# Substitutions in a minibinder for a YhcH/YjgK/YiaL family protein

A lysine on a helix stands out in this binding site, which is otherwise built mostly from strands and loops. It belongs to the target, a YhcH/YjgK/YiaL family protein from Bacillales. All structures and binding effects here are computed, not observed.

Target sequence: MITGNIDDLIEQKSLAENLQSKLTFLKEFDSSQYSAGRHDIDENLFFFLNEYETKEEPDCIWEAHRKYLDIHYILEGKENIAVDHINRQQIKENYDEAKDAIFLEGDVQTLIAMNPGDVMICFPKDSHKVGIITEEKQMVKKIVLKVKR

Starting 94-residue binder: GEERLREAAEVLASLLGMLGYNPEPRLSPDMSAEEQARALAEWLEEQAESMSRYFPNGRAAEFVERMLEAVRRGDPEAAEEVLEEVKRHTRPAQ

Structure prediction before any mutation:
């Protein structure tokens, strides 16, 4: 898992070139041109423009993906994202190939505050629980860019 | 009218997108508003059973029925009300 402000991560020369190009794409993104939901770019790249209300941690869901990595980019609002390695968790629902998702359960050990401009890159073994309330229940608007491995 | 039906169909497309489906193949610019609305409504009905994992308290059928009714009568405001309520009660696909 890699996290940081998008402006700092774009300048991070240690990141793989394909990840840097995706961060540049996200920085230039104009969300006003898209409806909420899924948008396909090509066979290797799609994104969600997501809007949802934050919830208490127990009402949030642990998930991981196998075919695509996630780049979460916060546009508006705030959420906490819990992260853990899938090997420390138990499978709650087996891998769903149509959704590219496996659902997990486990205690929260690492919680990361995500504010507008923050990015989190989740690789296949990075289980993540999004949408956790920060100070107060609020709407979050974000992009989840899905990059095929 | 046709304009209002097209607007309602677009709201339905947004709901399908939140559930992880790509509605764009069913939104061809060559399709009439009636054709788009019918194609998207049929697709939502096919997915209704699988939607239960995304909605707490078994409310998936309620949201599906309300959305389909709003689209059937060409009521984009009713469709938007359903969409906004979904955003408060469930987490979209990530």
């Amino acid at each position: 898992m890699i996290t940081g402000n998008i402006d700092d991560l774009i300048e991070q020369k240690s990141l793989a070139e394909n990840l840097q190009s995706k961060l540049t794409f996200l920085k230039e993104f104009d969300s006003s041109q898209y409806s909420a939901g899924r948008h396909d770019i090509d066979e290797n790249l799609f994104f969600f423009l997501n809007e949802y209300e934050t919830k208490e941690e127990p009402d949030c869901i642990w998930e991981a993906h196998r075919k695509y990595l996630d780049i979460h980019y916060i546009l508006e609002g705030k959420e906490n994202i819990a992260v853990d390695h899938i090997n420390r968790q138990q499978i709650k629902e087996n891998y769903d190939e149509a959704k590219d998702a496996i659902f997990l359960e486990g205690d929260v050990q690492t919680l990361i505050a995500m504010n507008p401009g923050d990015v989190m890159i989740c690789f296949p073994k990075d289980s993540h629980k999004v949408g956790i309330i920060t100070e107060e229940k609020q709407m979050v608007k974000k992009i989840v860019l899905k990059v095929k491995r | 009218g046709e304009e209002r039906l097209r607007e309602a169909a677009e709201v339905l497309a947004s709901l399908l997108g939140m559930l992880g489906y790509n509605p764009e193949p069913r939104l061809s610019p060559d399709m009439s508003a009636e054709e788009q609305a019918r194609a998207l409504a049929e697709w939502l009905e096919e997915q209704a059973e699988s939607m239960s994992r995304y909605f707490p308290n078994g409310r998936a059928a309620e949201f599906v029925e309300r959305m389909l009714e709003a689209v059937r009568r060409g009521d984009p405001e009713a469709a938007e009300e359903v969409l906004e309520e979904v955003k408060r009660h469930t987490r979209p696909a990530q």

Each step is compared with the working design, the best variant so far. Residues belong to the binder unless labelled as the target's.

## Step 1: N57D and R88K

Problem: Loop residue N57 has no steady target contact, and R88 on helix 4 grazes target E53 and K55. How do N57D and R88K change predicted binding?

Solution: They boost it greatly, and both enter the working design. D57 still lacks a steady partner, while K88 also brushes target M139. Elsewhere, S14 hydrogen-bonds to target S35, P56 settles against target K55 and D59, and R91 loses its salt bridge to target E63. The benefit may be indirect, and neither substitution can be credited alone.

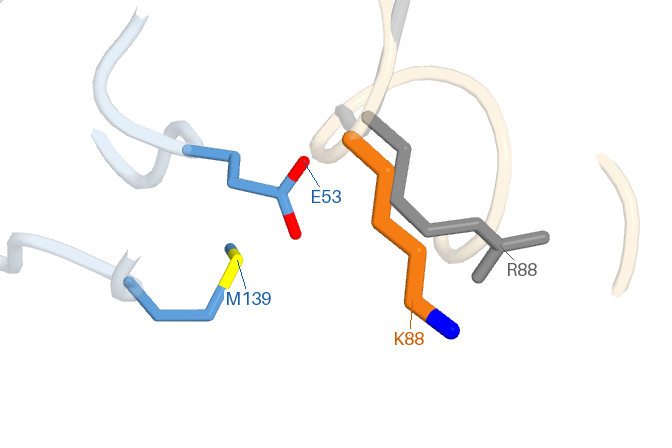
R88K near target E53 and M139, with the old side chain gray, the new one orange and target residues blue. These views use one predicted model apiece and draw its polar contacts as dashes; a bond that most other predictions lack is treated as absent in the text.

## Step 2: N22Y and K87I

Problem: Loop residue N22 hydrogen-bonds to target D40. K87 on helix 4 lies against target E51, salt-bridges to it and pairs backbones with target E53. Would N22Y with K87I give a stronger or weaker binder?

Solution: Much weaker, by prediction. No reliable binding arrangement emerges. Losing either polar side chain could be responsible.

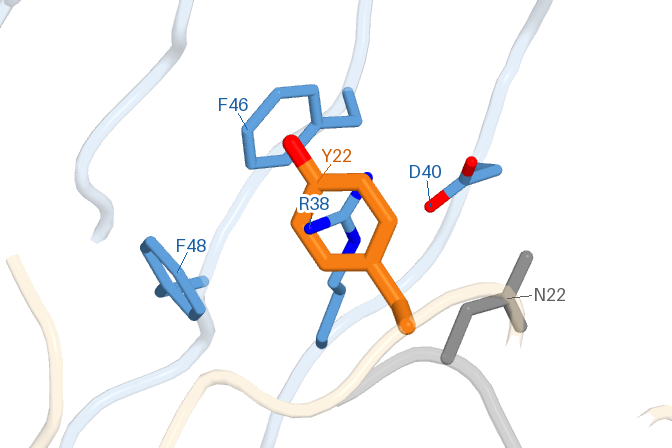
N22Y laid onto the earlier pose, near target R38, D40, F46 and F48.

## Step 3: S14M

Problem: S14 on helix 1 hydrogen-bonds to target S35. Can S14M be regarded as beneficial?

Solution: No, it is predicted to be highly detrimental, and the binder cannot be placed with confidence. Methionine lacks the hydroxyl and may be too long to fit beside this target loop.

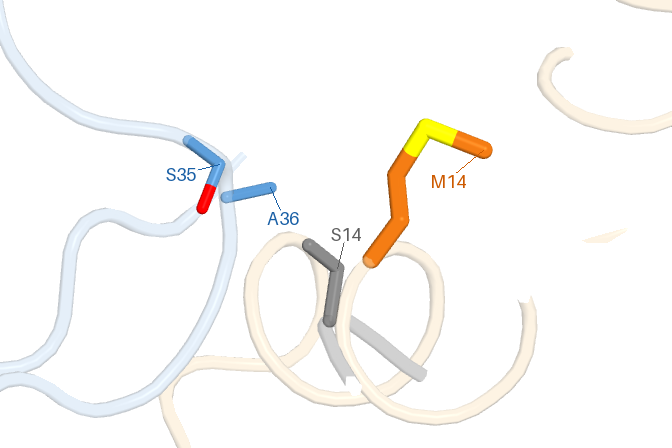
S14M laid onto the earlier pose, near target S35 and A36.

## Step 4: K87M

Problem: K87 holds target E51 through its side chain and target E53 through its backbone. Does K87M strengthen binding?

Solution: No, predicted binding gets far weaker. M87 keeps no lasting contact, and the S14 and P56 contacts disappear. Methionine is roughly lysine's size, which suggests that the charge matters.

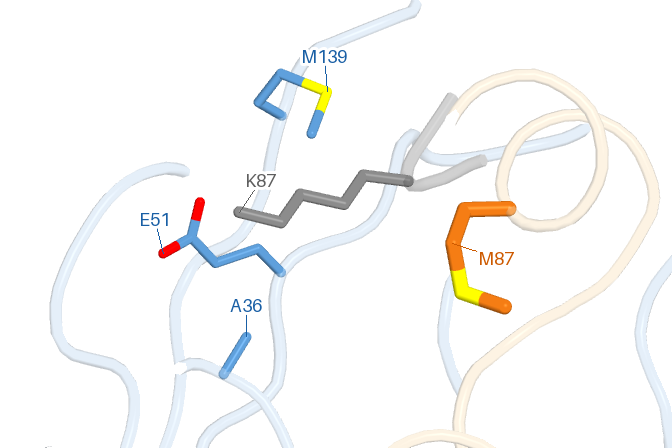
K87M near target A36, E51 and M139.

## Step 5: Y21R and R53K

Problem: Loop residue Y21 rests on target K99 and hydrogen-bonds to it. R53 on helix 2 salt-bridges to target E93 and leans on target F103. Do Y21R and R53K favour binding or disfavour it?

Solution: They strongly disfavour it in the prediction, which yields no trustworthy complex. R21 might repel target K99, although the two effects cannot be separated.

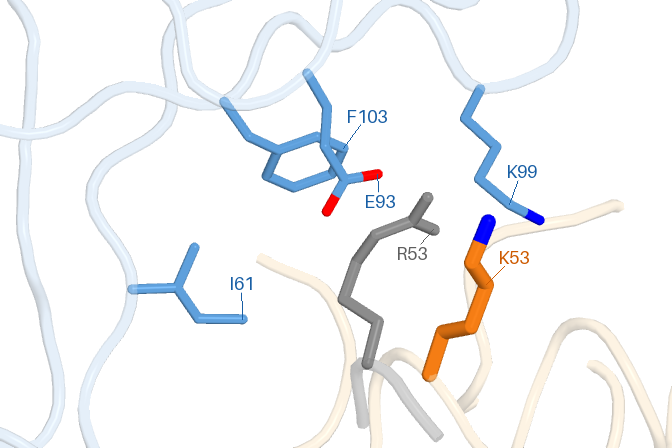
R53K laid onto the earlier pose, near target I61, E93, K99 and F103.

## Step 6: G20Y

Problem: The backbone of loop residue G20 hydrogen-bonds to target R38. If the budget covers only improvements, does G20Y qualify?

Solution: It doesn't; predicted binding goes down. Y20 only skims target F48. Y21 trades target K99 for target R38 and E63, R91 regains its salt bridge, and S14 and N22 lose their hydrogen bonds. The bulky ring probably rearranges the loop.

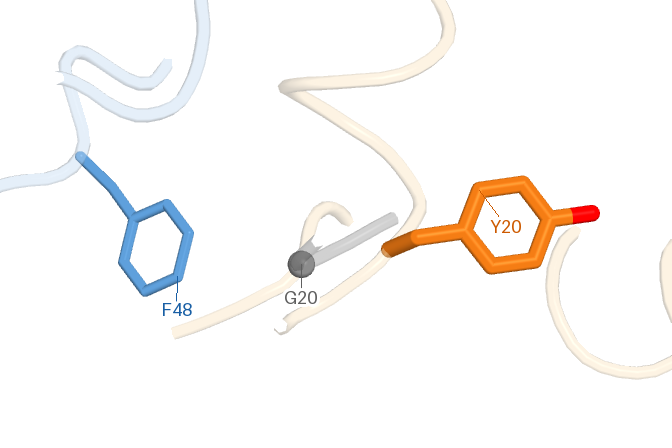
G20Y near target F48.

## Step 7: K87R

Problem: K87 pairs its charge with target E51 and its backbone with target E53. How does K87R change predicted binding?

Solution: It erodes it severely. R87 merely grazes target A36, and the S14 and P56 contacts go, although R91 picks up target Y52 and E63. Positive charge alone seems insufficient, so lysine's shape may matter too.

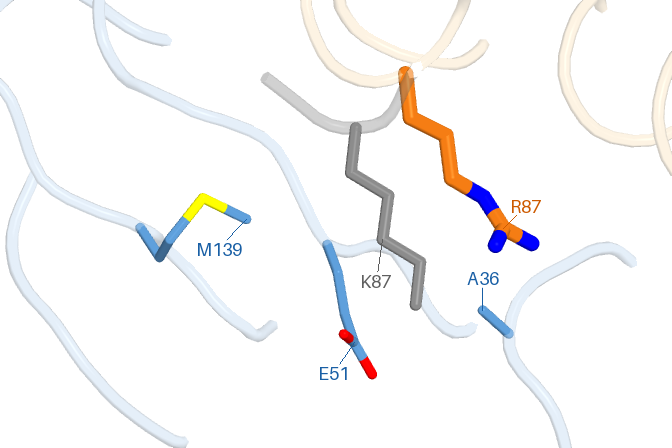
K87R near target A36, E51 and M139.

## Step 8: R53L and K87D

Problem: R53 and K87 salt-bridge to target E93 and E51, respectively. Would R53L with K87D give a stronger or weaker binder?

Solution: Far weaker, as modelled, with no dependable placement. Neither new residue can keep its salt bridge, and D87 may repel target E51.

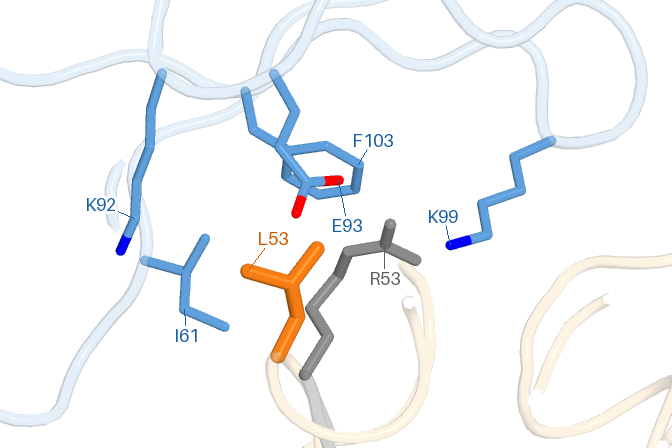
R53L near target I61, K92, E93, K99 and F103.

## Step 9: K88R and T90A

Problem: K88 brushes target E53, K55 and M139, while loop residue T90 hydrogen-bonds through its backbone to target K55. Are K88R and T90A beneficial?

Solution: Yes, the pair is predicted to help and is carried forward, restoring the starting arginine. R88 takes over the backbone bond to target K55, which A90 hardly touches. G20 loses its bond to target R38, and E24 nears the like-charged target D40. These contacts do not readily explain the gain.

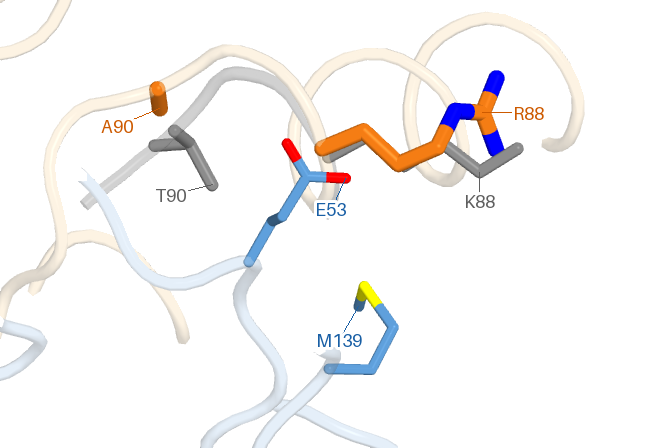
K88R and T90A with target E53 and M139.

## Step 10: S14F and R53T

Problem: S14 now hydrogen-bonds to the backbone of target A36. R53 salt-bridges to target E93 and D96, rests on target F103 and lies near target K99. Do S14F and R53T strengthen binding?

Solution: No, computed binding gets weaker. F14 finds no steady partner, and T53 keeps only target F103. Y21 and N22 lose packing, while S50 and R88 gain contacts. The missing hydrogen bond and salt bridges plausibly outweigh those gains.

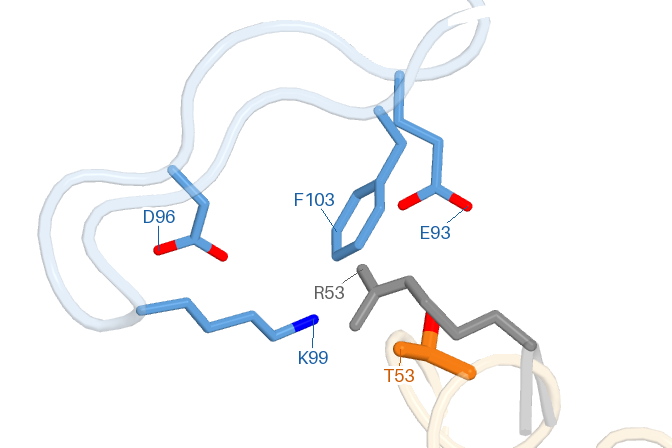
R53T near target E93, D96, K99 and F103.

## Step 11: R88A and A93T

Problem: R88 and tail residue A93 make backbone hydrogen bonds to target K55 and N50, respectively. Do R88A and A93T favour binding or disfavour it?

Solution: Neither, the prediction suggests, so the working design stays. Both bonds survive, presumably because they need no particular side chain. T93 adds hydrogen bonds to target E63 and K99 without a net benefit for the pair.

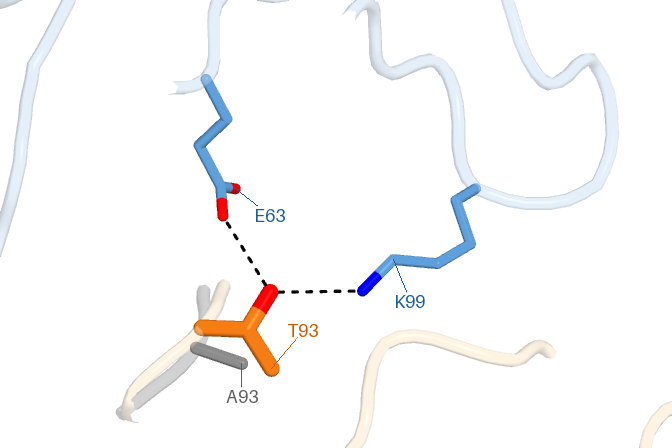
A93T near target E63 and K99.

## Step 12: N22D and R53S

Problem: N22 now lies against target R38 and hydrogen-bonds to it, while R53 engages target E93, D96 and F103. Do N22D and R53S qualify for a budget reserved for improvements?

Solution: They don't; predicted binding falls sharply. D22 still touches target R38 but sits near the acidic target D40. S53 keeps target F103 and hydrogen-bonds to target K99, but forms no salt bridge. Contacts also shift elsewhere, though poorer charge matching is a likely cause.

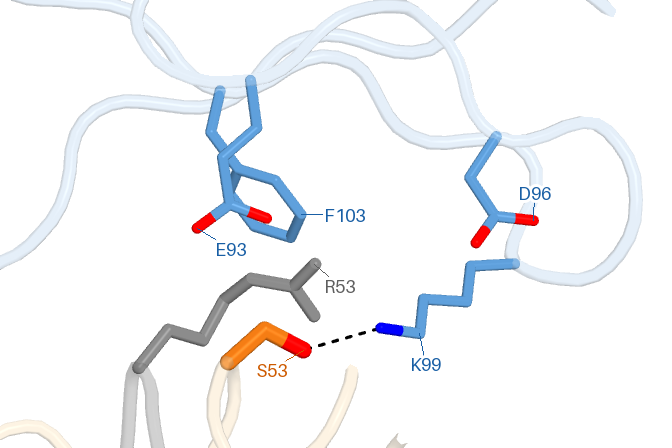
R53S near target E93, D96, K99 and F103.

## Step 13: K87E

Problem: K87 still engages target E51 and E53. How does K87E change predicted binding?

Solution: It erodes it greatly, leaving no convincing complex. Reversing the charge probably turns attraction to target E51 into repulsion.

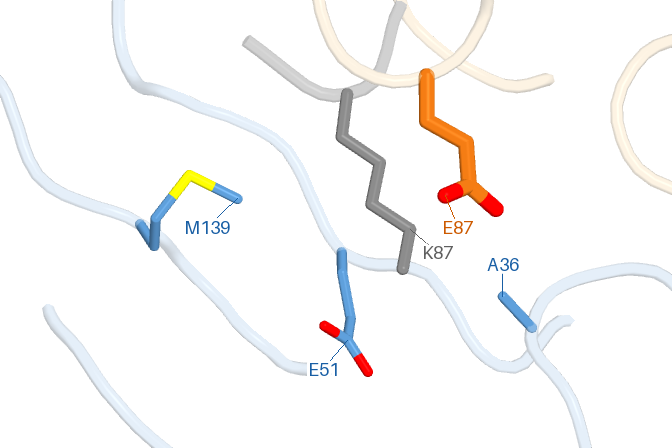
K87E near target A36, E51 and M139.

## Step 14: E24Q

Problem: Loop residue E24 touches target D40 despite their shared negative charge. Would E24Q give a stronger or weaker binder?

Solution: Neither; predicted binding is comparable, and the substitution is not kept. Q24 still touches target D40, while Q94 replaces A93 in bonding to target N50. The repulsion apparently costs little.

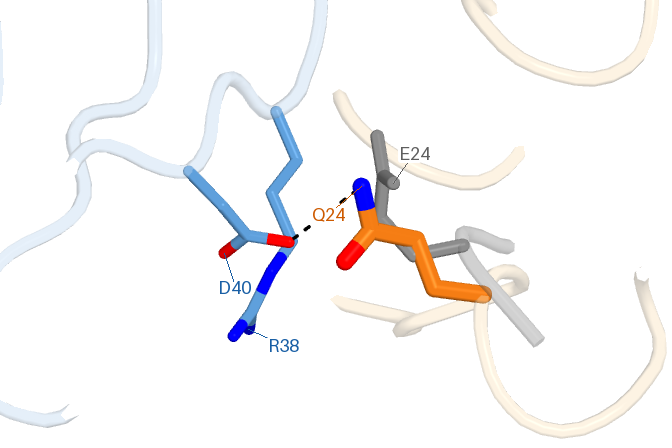
E24Q near target R38 and D40.

## Step 15: G17A

Problem: G17 on helix 1 lightly contacts target G37, R38 and F48. Can G17A be regarded as beneficial?

Solution: No, it is computed to be very detrimental. A17 presses on target G37 and pairs backbones with target R38, while N22 loses its packing there. The contacts hardly explain so large a loss, though the methyl group may crowd a close approach.

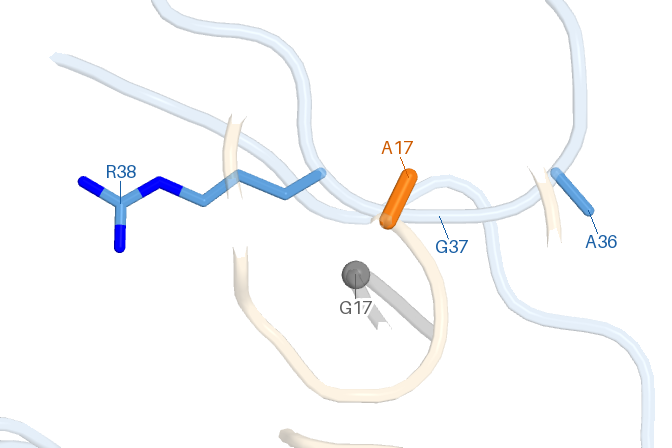
G17A near target A36, G37 and R38.

## Step 16: W43F

Problem: W43 on helix 2 makes no lasting target contact. Does W43F strengthen binding?

Solution: Yes, predicted binding strengthens, and F43 joins the working design. It also lacks a steady target contact. However, the G20 backbone now bonds to target K99, and R53 gains packing against target I61 while losing its salt bridge to target D96. The smaller ring may subtly change how the binder's helices sit.

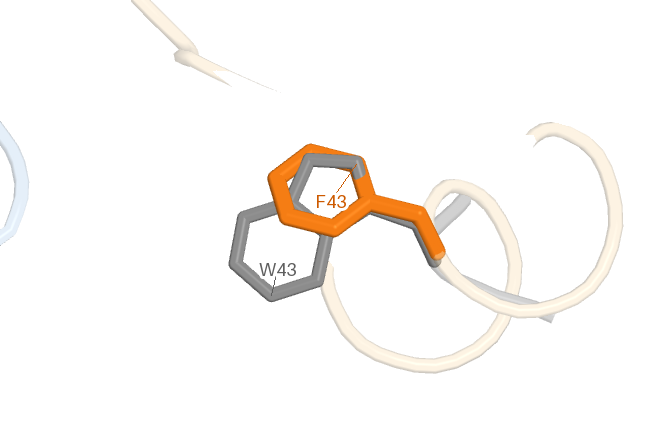
W43F, with no target residue close enough to be drawn.

## Step 17: L19K and R53K

Problem: L19 on helix 1 hydrogen-bonds through its backbone to target K99, and R53 engages target I61, E93 and F103. Do L19K and R53K favour binding or disfavour it?

Solution: They heavily disfavour predicted binding, and the binder's position becomes uncertain. K19 may repel target K99, and K53 lacks arginine's broad, flat end. Either could contribute.

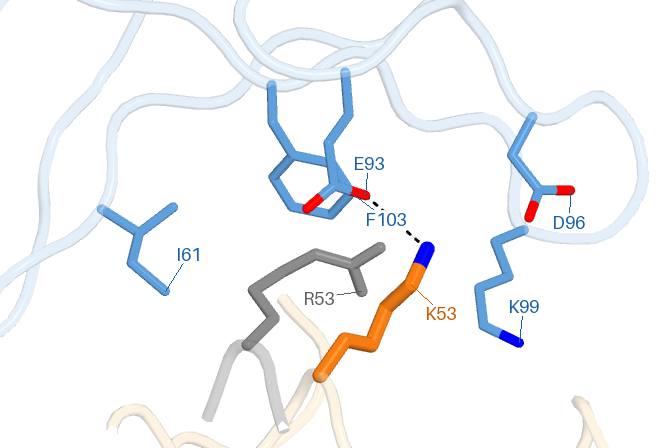
R53K near target I61, E93, D96, K99 and F103.

## The resulting design

The best design overall comes from step 16. It differs from the start by W43F, N57D and T90A, and is predicted to bind far better, with a confidently modelled interface.

Final sequence: GEERLREAAEVLASLLGMLGYNPEPRLSPDMSAEEQARALAEFLEEQAESMSRYFPDGRAAEFVERMLEAVRRGDPEAAEEVLEEVKRHARPAQ

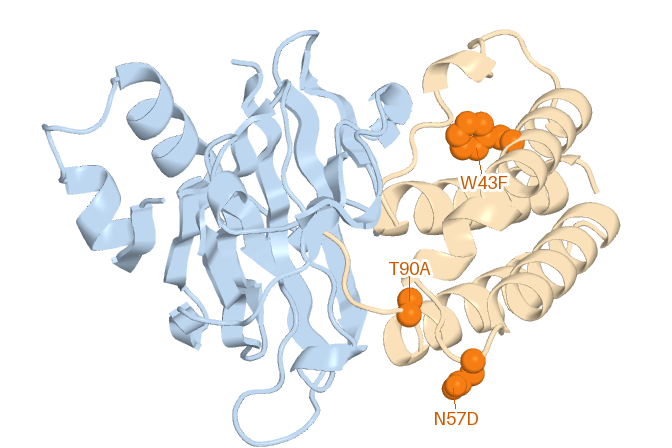
The final complex, with the target pale blue, the binder pale orange and side chains that differ from the start as orange spheres.

## What this target wants

The predictions favour lysine at position 87 against target E51, where methionine, glutamate and even arginine each fare far worse. They also favour arginine at 53, beside target I61, E93 and F103, although every replacement there comes with a second substitution.

Near target residues 35 to 38, the predictions prefer small residues: serine at 14 and glycine at 17 and 20. L19, G20, Y21 and Y54 surround target K99, and neutral N22 meets target R38. In the tail, P92 and Q94 nestle against target residues including Y52 and F48, though neither is varied.

Positions 24, 88 and 93 appear more tolerant, and phenylalanine at 43 helps without steady contact. The predictions advise against added bulk at 14, 17 or 20 and against replacing K87. Less certainly, they discourage positive charge at 19 or 21 and negative charge at 22.